# Nanobody variants against sheeppox virus thymidine kinase

The target was thymidine kinase from sheeppox virus, an enzyme that phosphorylates thymidine. The binding site was a largely helical surface bordered by loop residues and the N-terminus.

Target sequence: MDYGYIHLIIGPMFSGKSTELIRIVKRYQIAQYKCCVVKYLKDIRYGNSVYTHDNNHVSAISTTLLYDVVDKIMNFDIIGIDEGQFFKDIVSFSENMANMGKIIIIAALDSTFQRKEFNDILKLIPLSEKVTKLNAVCMECYKDAAFSKRITKEKEIELIGGKEKYKSVCRKCYFLE

Starting nanobody (VHH) sequence: EVQLVESGGRLVRTGGSLRLSCAASGSLDRYSLLGWFRQAPGKEREVVALIFLVGSILWHADFVKGRFTISRDNAKNTVYLQMNSLKPEDTAVYYCAAQLRGSSELYWGQGTQVTVSS

Residues are numbered sequentially along each chain, without an antibody numbering scheme. At the start, the nanobody's CDR2 lay against the target's helical stretches around Tyr67 and Asn96, while CDR1 and CDR3 met target Asn99 and Met100. All structures and binding effects described here were computed, and only experiments could confirm them.

Every edit was made in the nanobody. Each mutant was built on, and compared with, the best design up to that point, called the baseline.

## CDR3 and the neighbouring loops

In Gly102→Leu + Ser103→Arg, the original glycine shared a backbone hydrogen bond with target Asn99, and the serine only grazed the surface. Predicted binding was slightly improved, and this mutant became the baseline. Leu102 kept the bond and packed against target Tyr3 and Asn99, binder Leu33 reached target Met74, and Arg103 stayed peripheral. The added packing may explain the gain, although neither edit was tested alone.

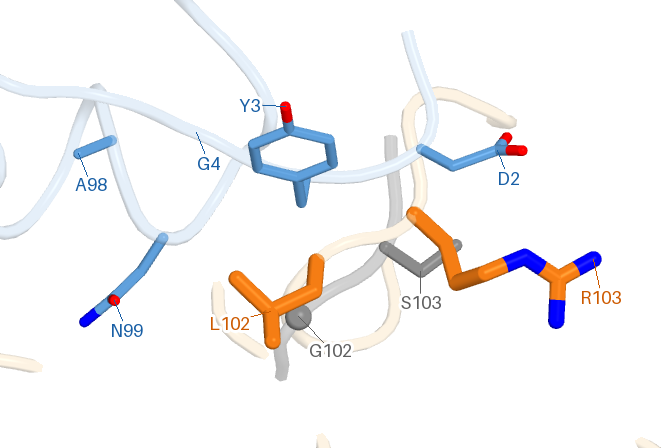
Gly102→Leu + Ser103→Arg, with old side chains in gray, new ones in orange, and target residues including Asp2, Tyr3 and Asn99 in blue. Only one of the repeated predictions is pictured each time, with dashes for its possible hydrogen bonds; the discussion ignores those that don't recur across predictions.

Trp59→Tyr + Leu102→Lys replaced that leucine and a tryptophan that lay on target Val70 and Asp71 and hydrogen-bonded to the Tyr67 backbone. Computed binding stayed about level, and the edits were not kept. The nanobody took a different pose, with Tyr59 on target Tyr67 and Lys102 on target Met1, so the result did not show that these side chains were interchangeable in the original arrangement.

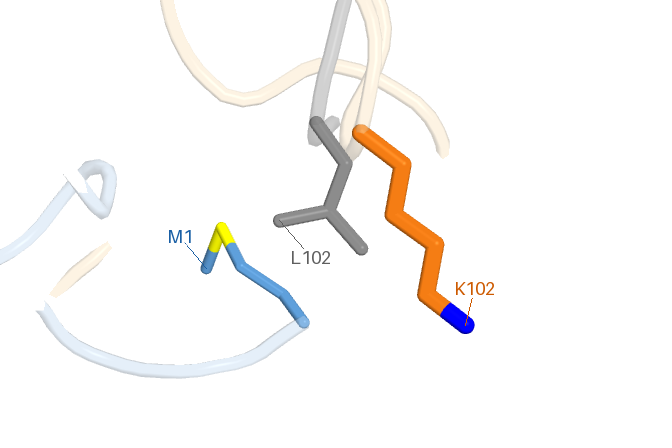
Leu102→Lys near target Met1, with the old binder laid onto the new pose.

Ser32→Tyr + Leu33→Tyr changed CDR1, where the serine touched target Asn99 and Met100 and the leucine touched Met74 and Met100. This mutant was predicted to bind far worse. Tyr32 retained only target Asn99 and Tyr33 only Met100. Despite some new contacts elsewhere, binder Phe52 lost target Val70 and Met100, suggesting that the added bulk disturbed the seating of CDR2.

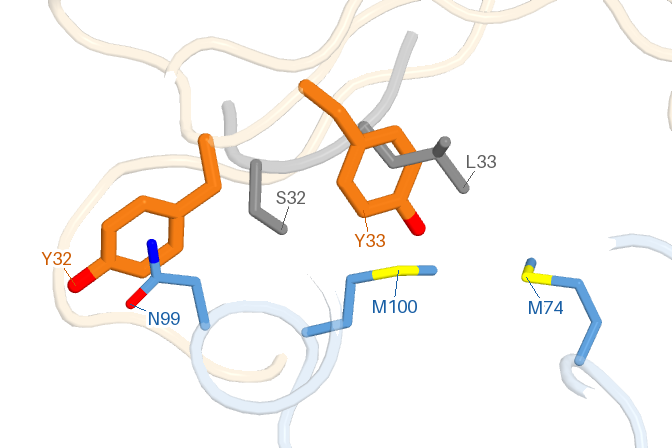
Ser32→Tyr + Leu33→Tyr beside target Met74, Asn99 and Met100.

Leu100→His + Arg101→Leu altered two residues that merely brushed target Asn99. Predicted binding was essentially unchanged, and the baseline stood. His100 found no stable partner, whereas Leu101 packed against target Asn99 and made a backbone hydrogen bond to Tyr3. Losses elsewhere, including the bond from binder Trp59 to target Tyr67, may have offset these gains.

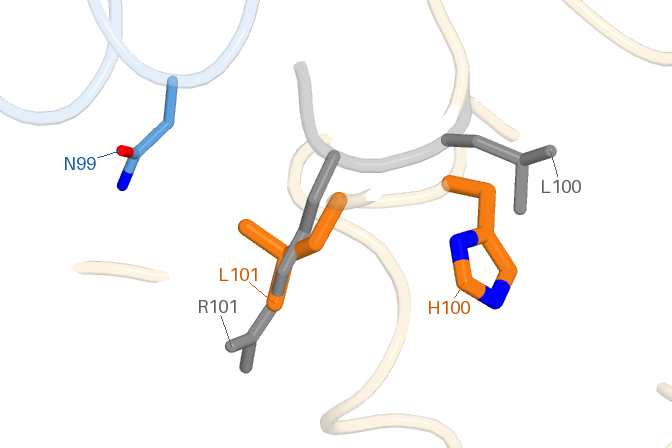
Leu100→His + Arg101→Leu with target Asn99.

Leu102→Val + Ser104→Phe exchanged the leucine on target Tyr3 and Asn99 and a serine in light contact with Met1 and Met100. The pair was predicted to be harmless, but brought no gain and was dropped. Val102 disengaged, while Phe104 spread across target Asp2, Tyr3 and Asn99 through Gly101. The broad ring plausibly made up for the contacts lost at position 102.

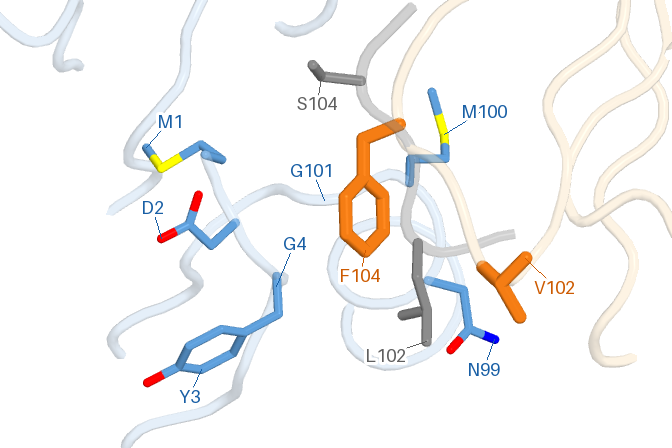
Leu102→Val + Ser104→Phe with target Met1 through Gly4 and Asn99 through Gly101.

## CDR2 and CDR1 around target Met100

Phe52→Leu + Leu102→His replaced a ring set among target Tyr67, Val70, Asn96, Met97 and Met100, along with the leucine on Tyr3 and Asn99. Computed binding went down sharply. The complex could not be modelled reliably, so no new contacts could be assigned. Leucine may be too small to fill this mostly hydrophobic patch, though the histidine could also have contributed.

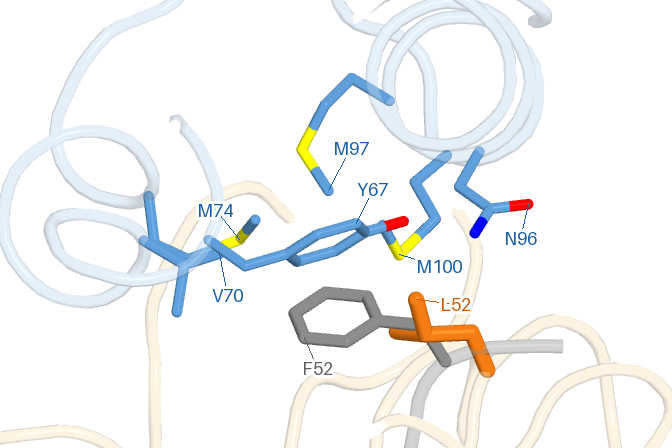
Phe52→Leu among target Tyr67, Val70, Met74, Asn96, Met97 and Met100.

In Ser32→Tyr + Arg101→His, the serine had rested on target Asn99 and Met100, and the arginine had skimmed Asn99. The combination was predicted to be harmful. The pose changed, placing Tyr32 against target Met1 and Met100 and leaving His101 without a lasting contact. A ring at position 32 may not have fitted the original arrangement.

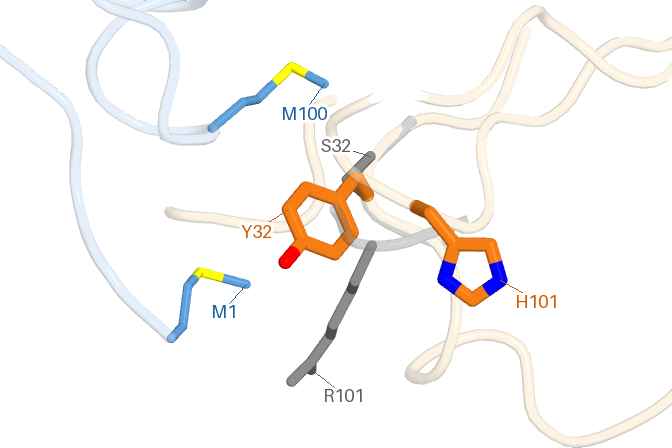
Ser32→Tyr + Arg101→His near target Met1 and Met100, with the old binder superimposed on the new pose.

Ser32→Trp + Leu100→Tyr changed the same serine and the leucine at the fringe of target Asn99. Predicted binding was reduced. Trp32 packed against target Asn99 and bonded to its backbone, but binder Leu102 lost its own bond there and its contact with target Tyr3. Since Tyr100 engaged nothing consistently, crowding by the tryptophan seemed the likelier cause.

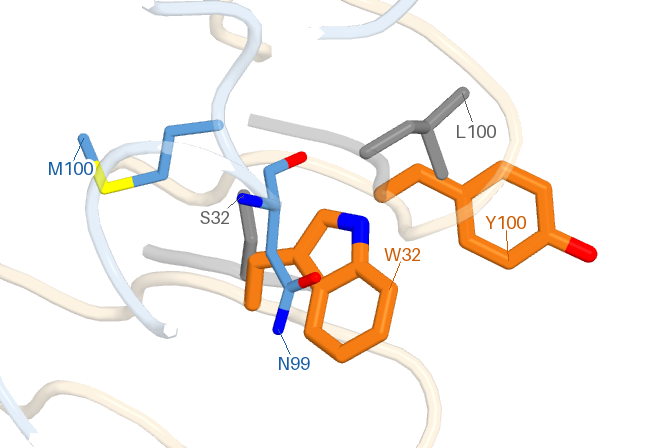
Ser32→Trp + Leu100→Tyr beside target Asn99 and Met100.

Leu33→Ala + Leu102→Tyr replaced one leucine on target Met74 and Met100 and another on Tyr3 and Asn99. The mutant was predicted to bind worse. Ala33 reached only target Met100, and Tyr102 hydrogen-bonded to Asn99 without the former backbone pairing. Binder Phe52 also lost target Val70, and binder Asp62 approached target Asp71. Thinner packing and repulsion between the acids were both possible causes.

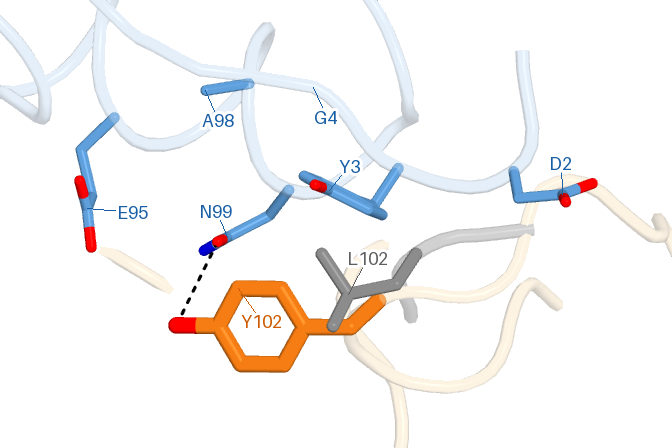
Leu102→Tyr with target residues including Tyr3, Glu95 and Asn99.

## CDR3 and the edges of the site

In Gln99→Ile + Leu100→Tyr, the glutamine had packed against target Met100 and bonded to its backbone, while the leucine had hardly met Asn99. Computed binding barely moved, and the baseline was retained. The pose shifted, with Ile99 on target Met74 and Tyr100 unengaged. New framework contacts, including a salt bridge from binder Glu44 to target Lys72, may have compensated for the lost hydrogen bond.

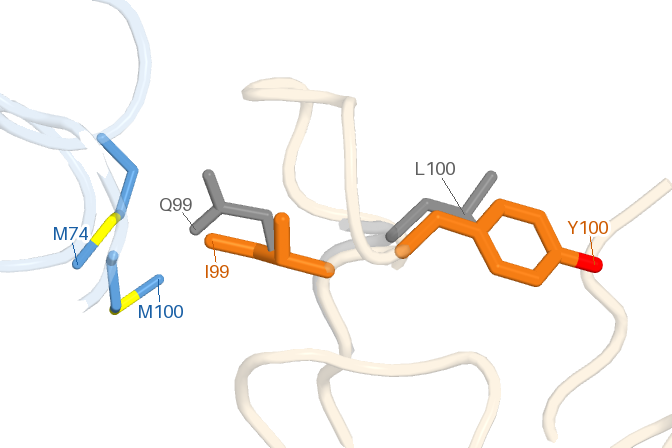
Gln99→Ile + Leu100→Tyr near target Met74 and Met100, with the old binder overlaid on the new pose.

Ser104→Arg changed only the serine that lightly touched target Met1 and Met100. Predicted binding was about the same, and the mutant was not adopted. The arginine formed a salt bridge with target Asp77 and a hydrogen bond to the Gly101 backbone, while binder Leu33 lost target Met74. Surface charges must shed water to pair, which may have limited the benefit.

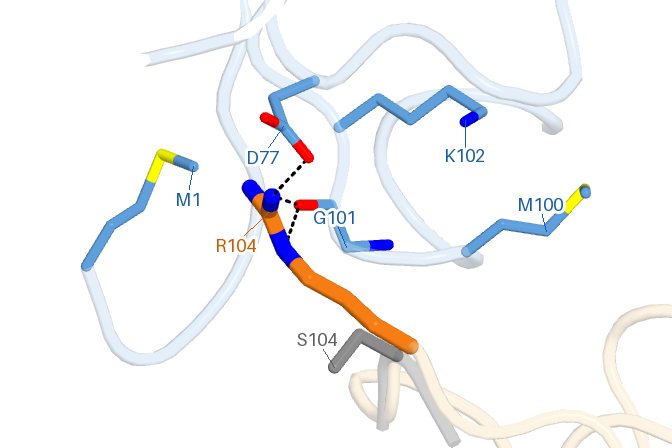
Ser104→Arg with target residues including Met1, Asp77 and Gly101.

Leu50→Ile + Arg103→Val involved two marginal contacts, the leucine near target Met74 and the arginine near Met1, Asp2 and Met100. Computed binding went down. Ile50 now packed against target Met74, which binder Leu33 released, and Val103 remained peripheral. The contacts did not clearly explain the decline.

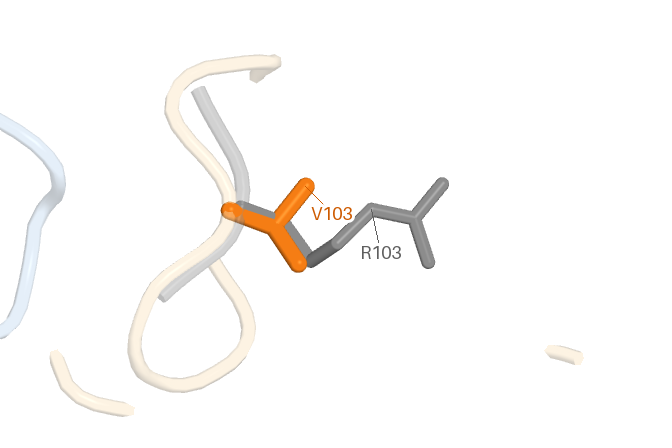
Arg103→Val, with no target residue close enough to be drawn.

Arg101→Leu + Ser104→Arg replaced the arginine that skimmed target Asn99 and the serine near Met1 and Met100. The pair was predicted to be helpful and was carried into a new baseline. Leu101 packed against target Asn99, and Arg104 again engaged Asp77 and Gly101, although binder Leu33 and Leu102 each lost some packing. Arg104 had not helped alone, nor had Leu101 alongside His100, so the gain may have required CDR3 to be held at both points.

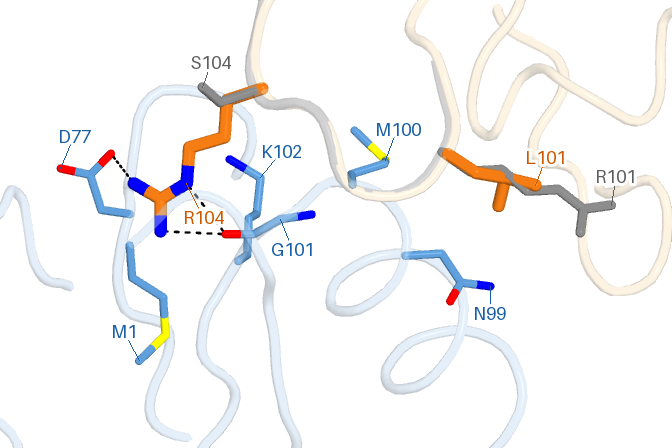
Arg101→Leu + Ser104→Arg with target residues including Asp77, Asn99 and Gly101.

## The helical face around target Tyr67 and Asn96

Gly55→Asp + Ile57→Val changed a glycine with no persistent contact and an isoleucine on target Tyr67. Predicted binding was reduced. Asp55 hydrogen-bonded to target Ser92 and Asn96, and Val57 stayed on Tyr67. However, binder Leu53 lost its backbone bond to target Asn96, and CDR1 lost packing. The new polar bonds apparently did not repay those losses or the cost of partly burying a charge.

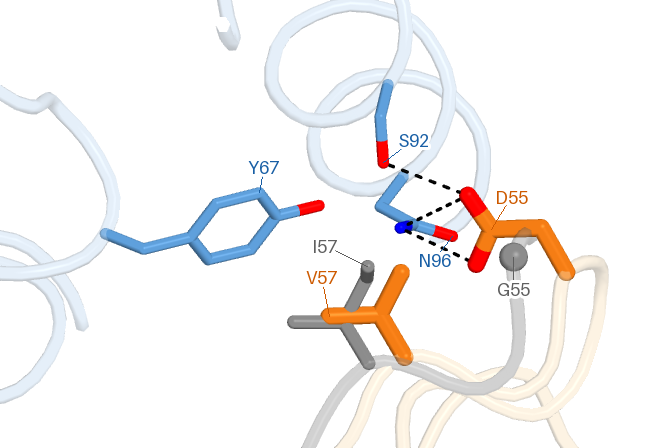
Gly55→Asp + Ile57→Val beside target Tyr67, Ser92 and Asn96.

In Leu53→Asn + Trp59→Lys, the leucine's backbone had bonded to target Asn96, and the tryptophan had engaged Tyr67, Val70 and Asp71. This mutant was predicted to bind worse. Asn53 preserved the backbone bond, but Lys59 touched only target Val70. A flexible, charged chain was probably a poor substitute for the indole's flat surface and fixed hydrogen-bond donor, though that edit was not isolated.

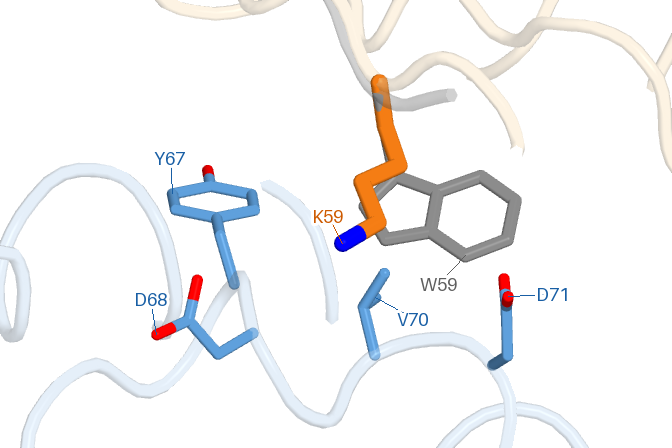
Trp59→Lys with target Tyr67, Asp68, Val70 and Asp71.

Ser32→Val replaced a serine that, in this baseline, packed only against target Asn99. Computed binding went up, and the mutant became the baseline. Val32 contacted target Asn96, Asn99 and Met100, while binder Leu102 regained its packing on target Asn99 and binder Leu33 left Met100. A compact hydrophobic side chain seemed to fill a space too tight for tyrosine or tryptophan.

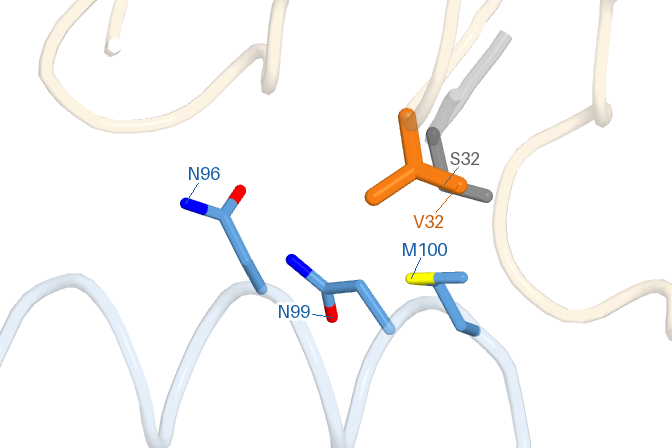
Ser32→Val against target Asn96, Asn99 and Met100.

Leu100→Tyr + Leu102→Asn altered two leucines at target Asn99, the first grazing it and the second both packing and pairing backbones with it. The edits were predicted to be harmless but no improvement, and were left out. Tyr100 stayed marginal, Asn102 kept only the backbone bond, and binder Arg104 gained a salt bridge to target Asp2. That bridge may have balanced the lost packing.

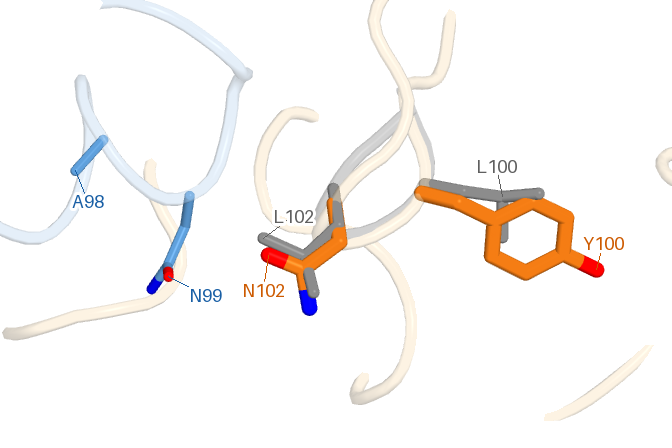
Leu100→Tyr + Leu102→Asn beside target Ala98 and Asn99.

Phe52→Thr + Leu102→Thr exchanged the ring among target Tyr67, Val70, Asn96, Met97 and Met100, and the leucine on Asn99. Predicted binding was greatly reduced, and no dependable pose emerged. Position 102 had tolerated several other side chains, including polar ones, so loss of the phenylalanine was the more likely cause.

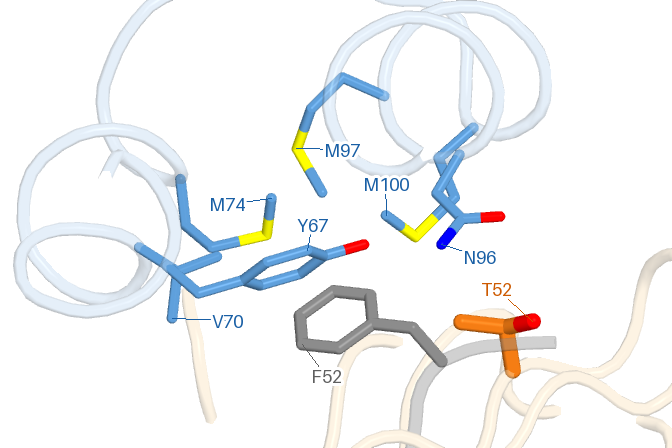
Phe52→Thr among target Tyr67, Val70, Met74, Asn96, Met97 and Met100.

## The interface as a whole

The best design carried Ser32→Val + Arg101→Leu + Gly102→Leu + Ser103→Arg + Ser104→Arg. It was predicted to bind far better than the start, and its interface was modelled with confidence.

Final nanobody sequence: EVQLVESGGRLVRTGGSLRLSCAASGSLDRYVLLGWFRQAPGKEREVVALIFLVGSILWHADFVKGRFTISRDNAKNTVYLQMNSLKPEDTAVYYCAAQLLLRRELYWGQGTQVTVSS

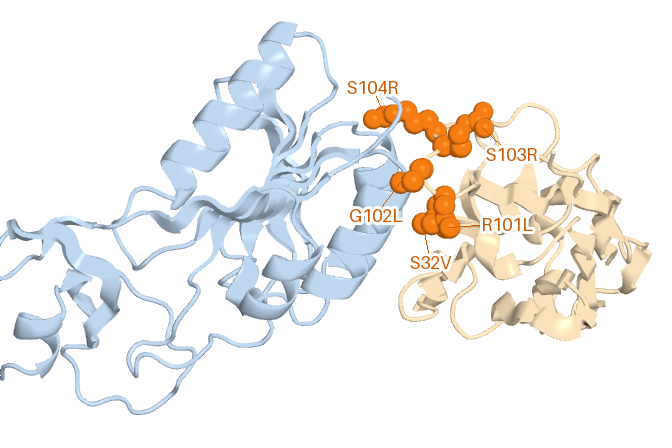
The final complex, with the target in pale blue, the binder in pale orange and side chains that differ from the start as orange spheres.

The predictions favoured an aromatic core in CDR2, with Phe52 in the patch around target Val70, Met97 and Met100, and Trp59 bonded to the target's Tyr67 backbone. Binder Val54 and Ile57 added hydrophobic packing on either side. In CDR1, they favoured a small hydrophobic residue at position 32, the only gain traced to a single edit, and leucine at 33.

In CDR3, the preferred combination was leucine at 101, against target Asn99, with arginine at 104, reaching target Asp77. Binder Gln99 and Leu102 hydrogen-bonded to the target backbone, although both positions accepted some substitutions, and binder position 100 made little contact.

The changes to avoid, each inferred from paired edits, were smaller non-aromatic residues at binder position 52, bulky rings at 32, tyrosine or alanine at 33, aspartate at 55 and lysine at 59. Extra hydrogen bonds or salt bridges did not reliably improve predicted binding, particularly when existing packing was lost.